The site on this polyketide cyclase poses a problem of mixed chemistry: aromatic and aliphatic side chains lie among charged and polar groups, many of them on loops. A binder has to cover the nonpolar surface without leaving the polar groups buried and unpaired. The structures and changes in binding described here all come from computation, and none has been checked by experiment.

Target sequence: MSTFNALVITAEPGVPFVDMVREVDAPVADVFRAHTDPALVAQWVGPRELTMKIDSWDPKIGGTWAFTHTDPEGNVYGFRGVFHDVVPNQGIVRTFEFDGFPGHTSLERVELEDLGGRTRIRSHSVFQSQEDRDGMVASGMERGVREGYERMDELLGLRAS

Starting sequence of the 63-residue minibinder: SLYDKVVEQMKEFIEKAKKRGDEKLYKKLKEMLEEFKELGLTDEEDIRRYFFIFQMYNLYGER

Predicted starting complex, target first:
């Protein structure tokens, strides 16, 4: 029985940020492409039962991104942001916003560390308030992120789907 | 009111979870609705934040 690499989430009380670490058994170039190619992004982001539709995905400084997740009932949930930095094989900085709670953006930095044919993904997300941070954690974000990375492993040929 | 609209929408999500047989999700969403009523929130941003959490849990929460 194969096991997925652990997702480690750190949400210290009293600070408005969340840190995550996840190793992927693929080279940084593959992991970076999984984050920047919208055809790949649409195949791994979020829980397995949701349908993702990308409305825009322009991974360059000032480029926008937007997508929807549709649940099995047909309810549509929109998300959007702006890329503020995209460094090939190294990382991405972007904003994040849920359309149903406008104005409560967060800022995420994703760093890819080359481990010699494997990648360590580190993310640091900063929220506008402790309340927004705590709300995101309480929303069940861990499952969405965990299943997403599991789907990324499968997409990259690291696990059977 | 915003409060009343949010409660009404929460009830719709809860009923859909019940009809699907998503028992774990159904129970959690019911708990969230009861907590919402107990909190007595009056500030619109607080109400919207709670409903954001509820919607995201319906979408991403544990099954």
């Amino acid at each position: 029985m194969s096991t997925f690499n652990a997702l480690v989430i750190t949400a210290e009380p009293g600070v408005p940020f969340v840190d995550m670490v996840r190793e992927v058994d693929a080279p940084v170039a593959d992991v970076f492409r999984a984050h920047t190619d919208p055809a790949l992004v649409a195949q791994w982001v979020g829980p397995r039962e949701l349908t993702m539709k990308i409305d825009s995905w322009d991974p360059k400084i000032g480029g926008t991104w937007a997508f929807t997740h549709t649940d099995p009932e047909g309810n549509v949930y929109g998300f959007r942001g702006v890329f503020h930095d995209v460094v090939p094989n190294q990382g991405i900085v972007r904003t994040f916003e849920f359309d149903g709670f406008p104005g409560h953006t967060s800022l995420e930095r994703v760093e890819l560390e080359d481990l010699g044919g494997r990648t360590r993904i580190r993310s640091h997300s900063v929220f506008q308030s402790q309340e927004d941070r705590d709300g995101m954690v309480a929303s069940g974000m861990e499952r969405g992120v965990r299943e997403g990375y599991e789907r990324m492993d499968e997409l990259l040929g690291l696990r059977a789907s | 009111s915003l409060y009343d609209k949010v409660v009404e929408q929460m009830k719709e999500f809860i009923e859909k979870a019940k009809k699907r047989g998503d028992e774990k999700l159904y129970k959690k969403l019911k708990e969230m609705l009861e907590e919402f009523k107990e909190l007595g929130l009056t500030d619109e941003e607080d109400i919207r934040r709670y409903f954001f959490i509820f919607q995201m849990y319906n979408l991403y929460g544990e099954r």

The binder initially meets the target through helix 3 and its C-terminal tail, with a further contact from helix 1. Each design carries one edit to the parent sequence, meaning the best sequence found up to that point. Edits always refer to the binder.

E62D shortens a tail residue that forms a salt bridge with target R146. Predicted affinity is essentially unchanged, and the parent sequence stays. D62 loses the bridge and only grazes target R143, which suggests that the ion pair contributes little.

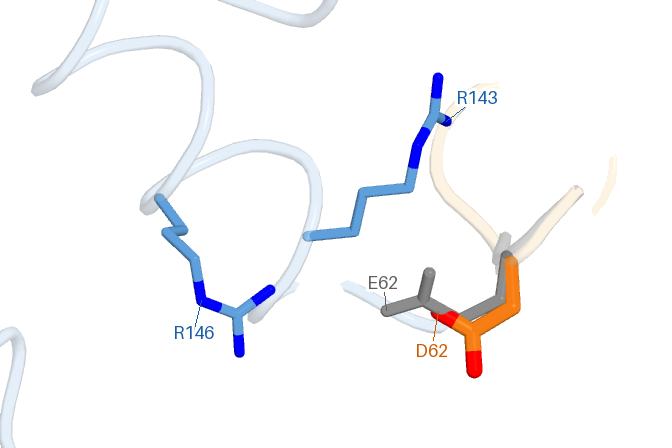
E62D beside target R143 and R146, with the old side chain in gray, the new one in orange and target residues in blue. Dashes in these pictures mark polar contacts in a single prediction; the description keeps to bonds found in a majority of the models.

R63S replaces the terminal arginine, which pairs with target E49 but also lies near the like charge of target R143. This design is predicted to bind more weakly and is dropped. It has no reliable modelled pose, so its contacts cannot be read. Losing a positive charge beside an acidic loop is a possible cause.

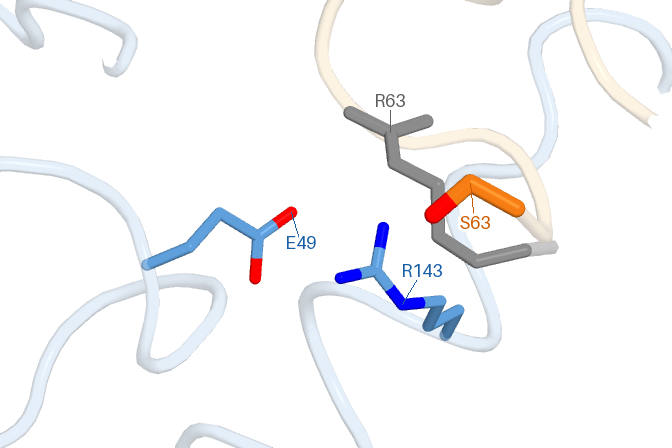
R63S with target E49 and R143.

M56W enlarges a helix 3 residue that lies against target F79, F98 and S139. By the model, the design is less likely to bind, and it is set aside. Its placement on the target is uncertain, but a rigid indole may not fit a space to which flexible methionine can adapt.

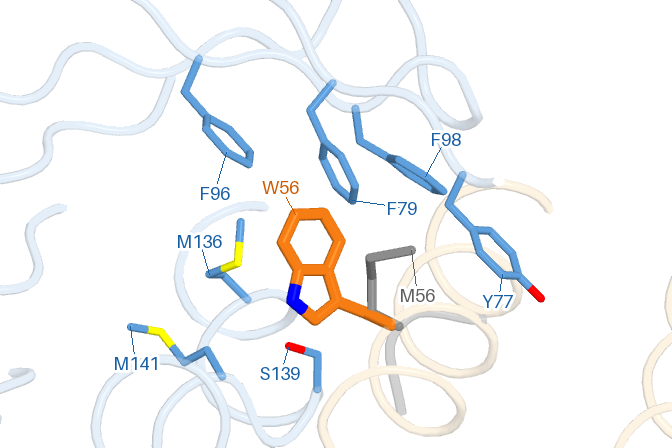
M56W among target residues including F79, F98, M136 and S139.

In R49S, the outgoing helix 3 arginine rests on target F101 and E131 and forms a salt bridge with target D132. The design ranks level with the parent sequence, which is retained. S49 touches only F101. Nearby, binder R48, F52 and Q55 lose some packing, while binder M56 reaches target Y77. The salt bridge appears dispensable, perhaps because water competes well for these charges.

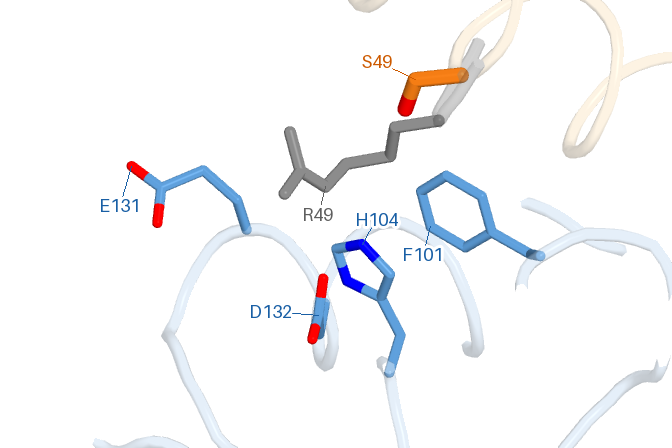
R49S with target F101, H104, E131 and D132.

R20N removes the charge from a helix 1 residue that both packs and pairs with target E73. No real shift in binding is predicted, and the edit is not adopted. N20 still lies against E73, so contact without a salt bridge seems sufficient here.

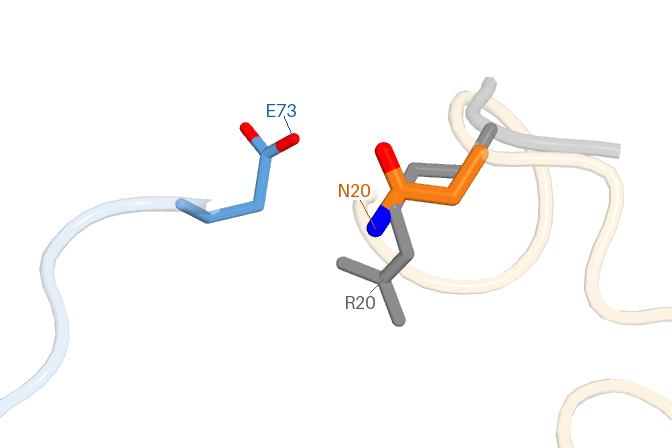
R20N next to target E73.

I53R puts a long, charged side chain on helix 3, where isoleucine covers target G135 and A138. The edit is expected neither to help nor to hurt, leaving the parent sequence in place. R53 keeps only the A138 contact. The position probably lies near the rim, where a charge can remain solvated.

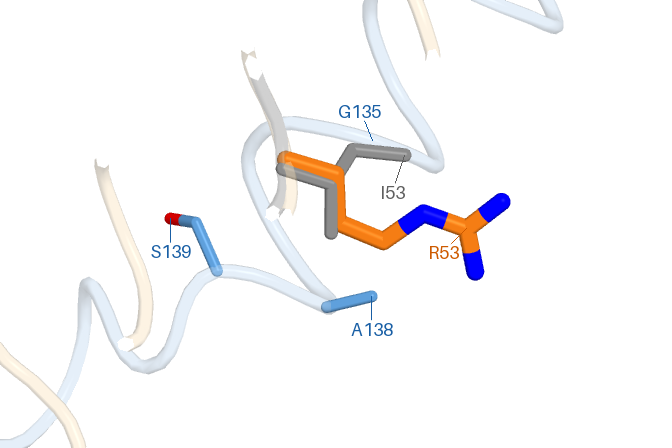
I53R with target G135, A138 and S139.

R49P again replaces the arginine that contacts target F101, E131 and D132, this time with a residue that often disrupts helices. Modelled binding stays about the same, and the edit is not kept. P49 retains the F101 contact. Elsewhere, binder K16 gains a salt bridge to target E73, while binder R20, Q55 and N58 lose contacts. As with serine, the bridge to D132 seems unnecessary, and proximity to the start of helix 3 may make proline tolerable.

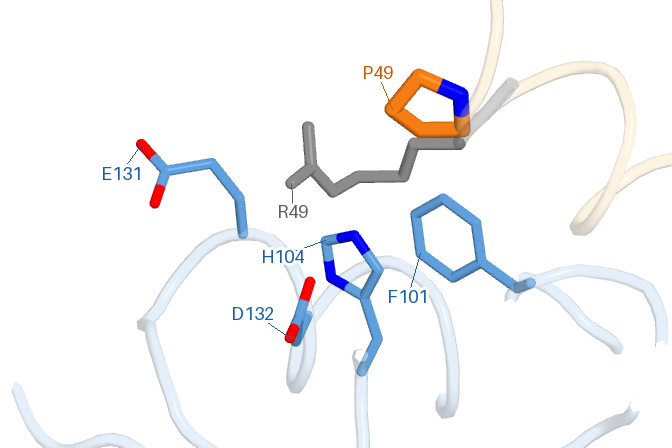
R49P with target F101, H104, E131 and D132.

N58A trims a helix 3 asparagine that hydrogen-bonds to target Y77. Predicted affinity increases greatly, and this design becomes the parent sequence. A58 itself makes only glancing contact with target D71 and Y77. Helix 1, however, engages more fully: binder F13 settles on target N75 and Y77, and binder K16 on target E73. Binder I53 and Y60 lose some packing, and binder Y57 loses a backbone hydrogen bond to target S139. The smaller side chain probably lets helix 1 approach and avoids the cost of desolvating an amide, while alanine also favors helix formation.

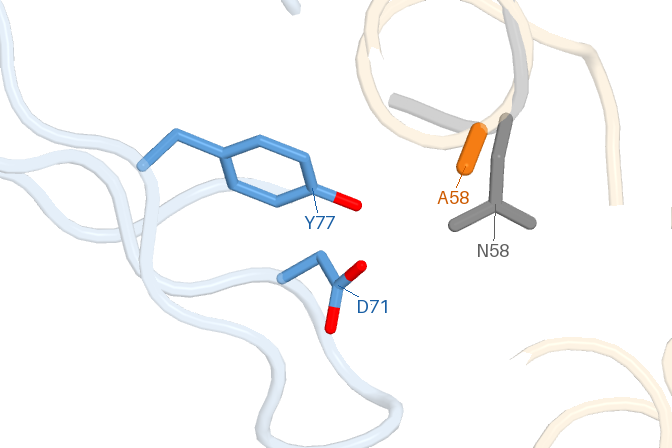
N58A with target D71 and Y77.

On the N58A background, A17F adds a ring to helix 1, where alanine only brushes target E73. The design ranks far worse and is discarded. F17 does pack on E73, and binder I53 and E62 regain contacts. However, binder Y57 loses its packing and hydrogen bond with target A138, and binder Y60 leaves target G140. Bulk against this acidic loop may shift how the whole binder sits.

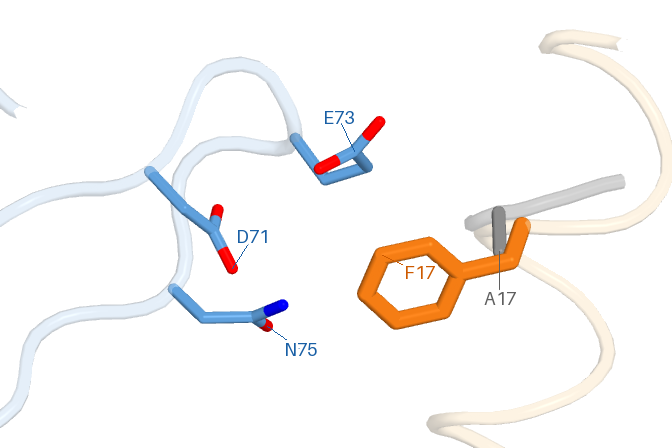
A17F with target D71, E73 and N75.

F52V shrinks the helix 3 residue that spans target F98, F101 and M136. The edit is expected to hurt binding, so phenylalanine stays. V52 touches both target rings but no longer reaches M136, and binder R48 and Y57 lose contact with target F101 and A138, respectively. Valine probably underfills this hydrophobic patch, and its β-branch is less suited to a helix.

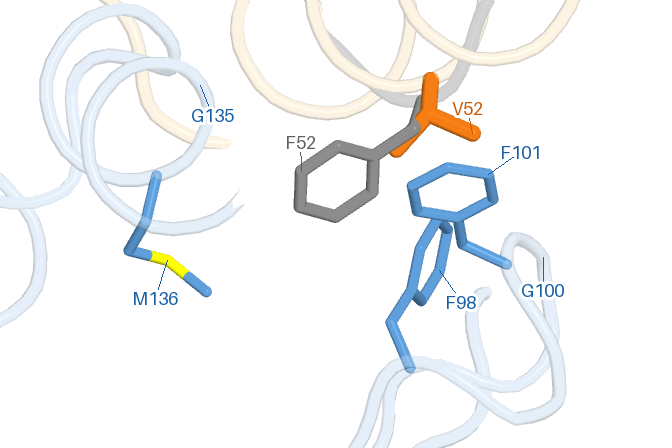
F52V among target residues including F98, F101 and M136.

K16R keeps the charge of a helix 1 lysine that lies along target E73 and hydrogen-bonds to target N75. The design is predicted to bind much more weakly and is not carried forward. R16 makes both of the same contacts, and the only evident loss is between binder Y57 and target A138. The contacts do not explain a change this large, although the broader guanidinium group may fit the loop less well.

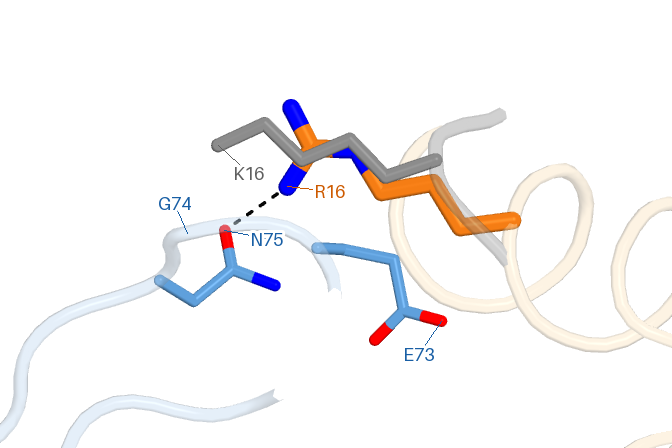
K16R with target E73, G74 and N75.

Y57T removes a helix 3 ring that packs on target A138 and S139 and hydrogen-bonds to the A138 backbone. This design is predicted to bind more tightly, and the parent sequence now carries both N58A and Y57T. T57 scarcely reaches S139, and binder M56 moves off that residue. In exchange, binder M56 and Y60 gain contact with target M136, and binder L59 with target P47. A smaller side chain may let the helix end settle onto nonpolar surface. The result also makes the loss of Y57 contacts a doubtful explanation for the earlier declines.

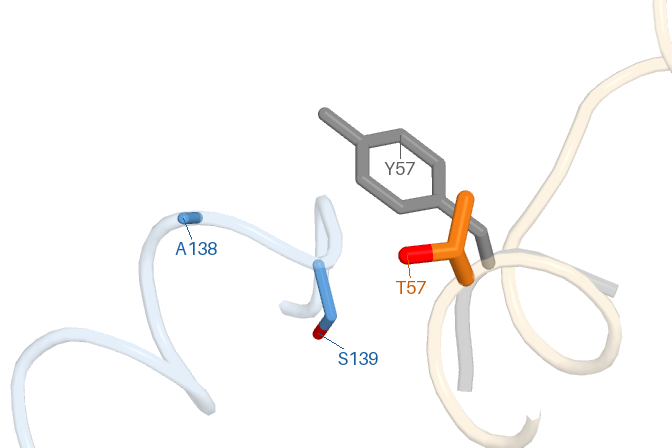
Y57T with target A138 and S139.

R48K exchanges one basic residue for another where helix 3 leans on target F101. Predicted affinity holds steady, and the parent sequence is unchanged. K48 preserves the contact, presumably because either long side chain can lie against the ring.

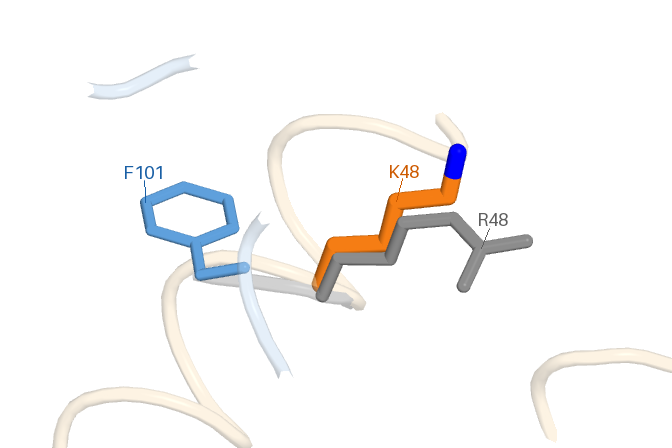
R48K beside target F101.

K16H places a shorter, mostly neutral ring where lysine contacts target E73 and hydrogen-bonds to target N75. By the model, binding becomes far less likely, and lysine is retained. H16 keeps the E73 packing but not the hydrogen bond. Binder R20 leaves target P72, and binder L59 leaves target P47 while gaining a backbone hydrogen bond to target R143. Since arginine preserves the N75 bond and also fares poorly, lysine's slender shape and reach may matter more than that bond alone.

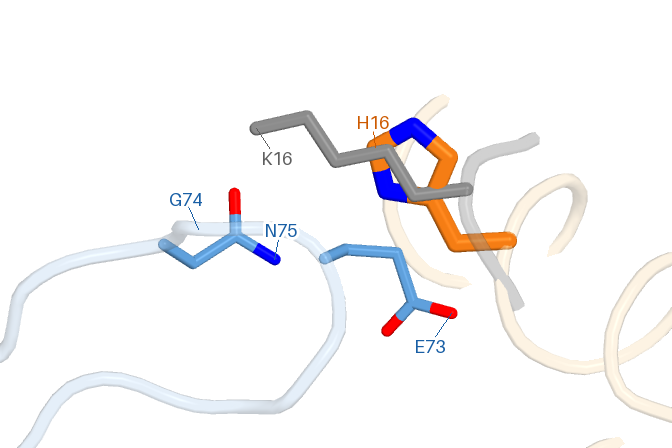
K16H with target E73, G74 and N75.

I53F introduces an aromatic ring where isoleucine now touches only target G135. The design ranks about the same and is not taken forward. F53 extends to target D132, while binder Y60 loses contact with target M136. Together with the arginine result, this points to a permissive position where extra contact brings little.

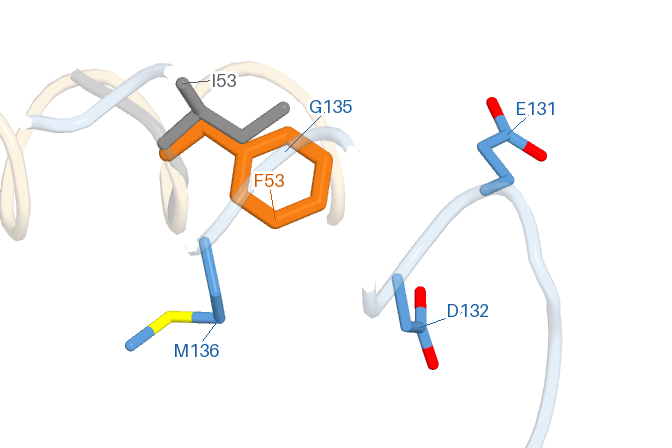
I53F with target E131, D132, G135 and M136.

R20H alters the helix 1 arginine that at this stage rests on target P72 and E73. Binding is predicted to be comparable, so the parent sequence stands. H20 keeps both contacts and adds a hydrogen bond to the P72 backbone, and binder D22 now packs on E73. As with asparagine, the position seems to need no positive charge, and the new bond may only repay its desolvation cost.

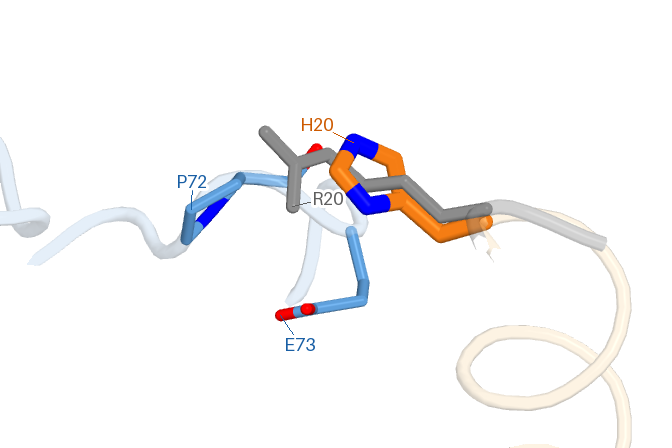
R20H with target P72 and E73.

A17R offers a positive charge where the helix 1 alanine makes slight contact with target E73. Predicted affinity decreases sharply, and the edit is rejected. R17 forms salt bridges with target D71 and E73, but binder R20, M56 and L59 lose their packing on target P72, M136 and P47, respectively. Phenylalanine and arginine differ in chemistry yet fare alike, which suggests that size is the problem and that charge pairing cannot make up for it.

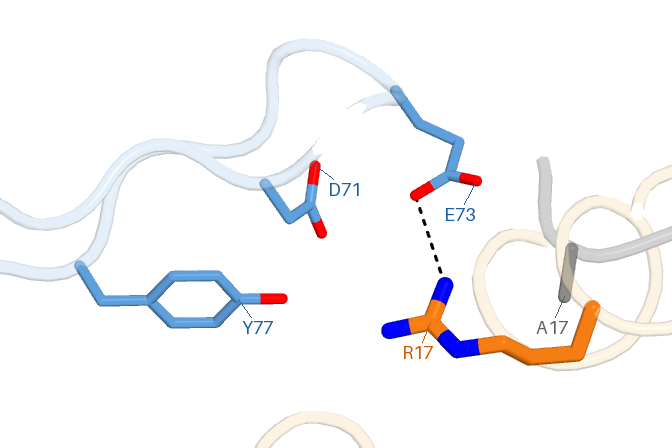
A17R with target D71, E73 and Y77.

The best design overall combines N58A and Y57T. It is predicted to bind far more tightly than the starting sequence, and its interface is modelled with confidence.

Final sequence: SLYDKVVEQMKEFIEKAKKRGDEKLYKKLKEMLEEFKELGLTDEEDIRRYFFIFQMTALYGER

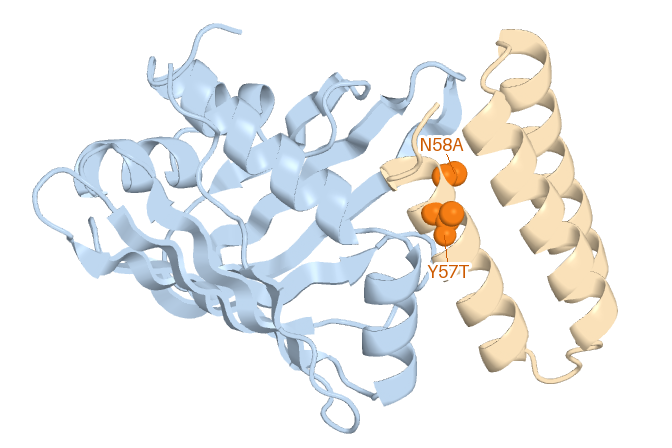
The final complex, with the target in pale blue, the binder in pale orange and the side chains changed by N58A and Y57T as orange spheres.

For this target, the predictions favor a closely seated hydrophobic helix face. Binder position 52 suits a large aromatic side chain spanning target F98, F101 and M136, and position 56 suits flexible methionine against target F79, F98 and M136. Binder L59 and Y60 continue this face toward target P47, and binder F13 covers target N75 and Y77, although none of these was varied. Beside the core, smaller side chains are favored, threonine at binder position 57 and alanine at 58, even at the cost of hydrogen bonds.

At the target loop from D71 to N75, the predictions favor lysine at binder position 16 and alanine at 17. Binder R63, which finally pairs with target D71 and E73, also seems worth keeping. Binder positions 20, 48, 49, 53 and 62 tolerate the edits tried, with no predicted gain. The changes to avoid are added bulk at 17, arginine or histidine at 16, a smaller side chain such as valine at 52 and, less certainly, tryptophan at 56 or serine at 63. Across this site, the model appears to reward close nonpolar fit more than additional salt bridges or hydrogen bonds.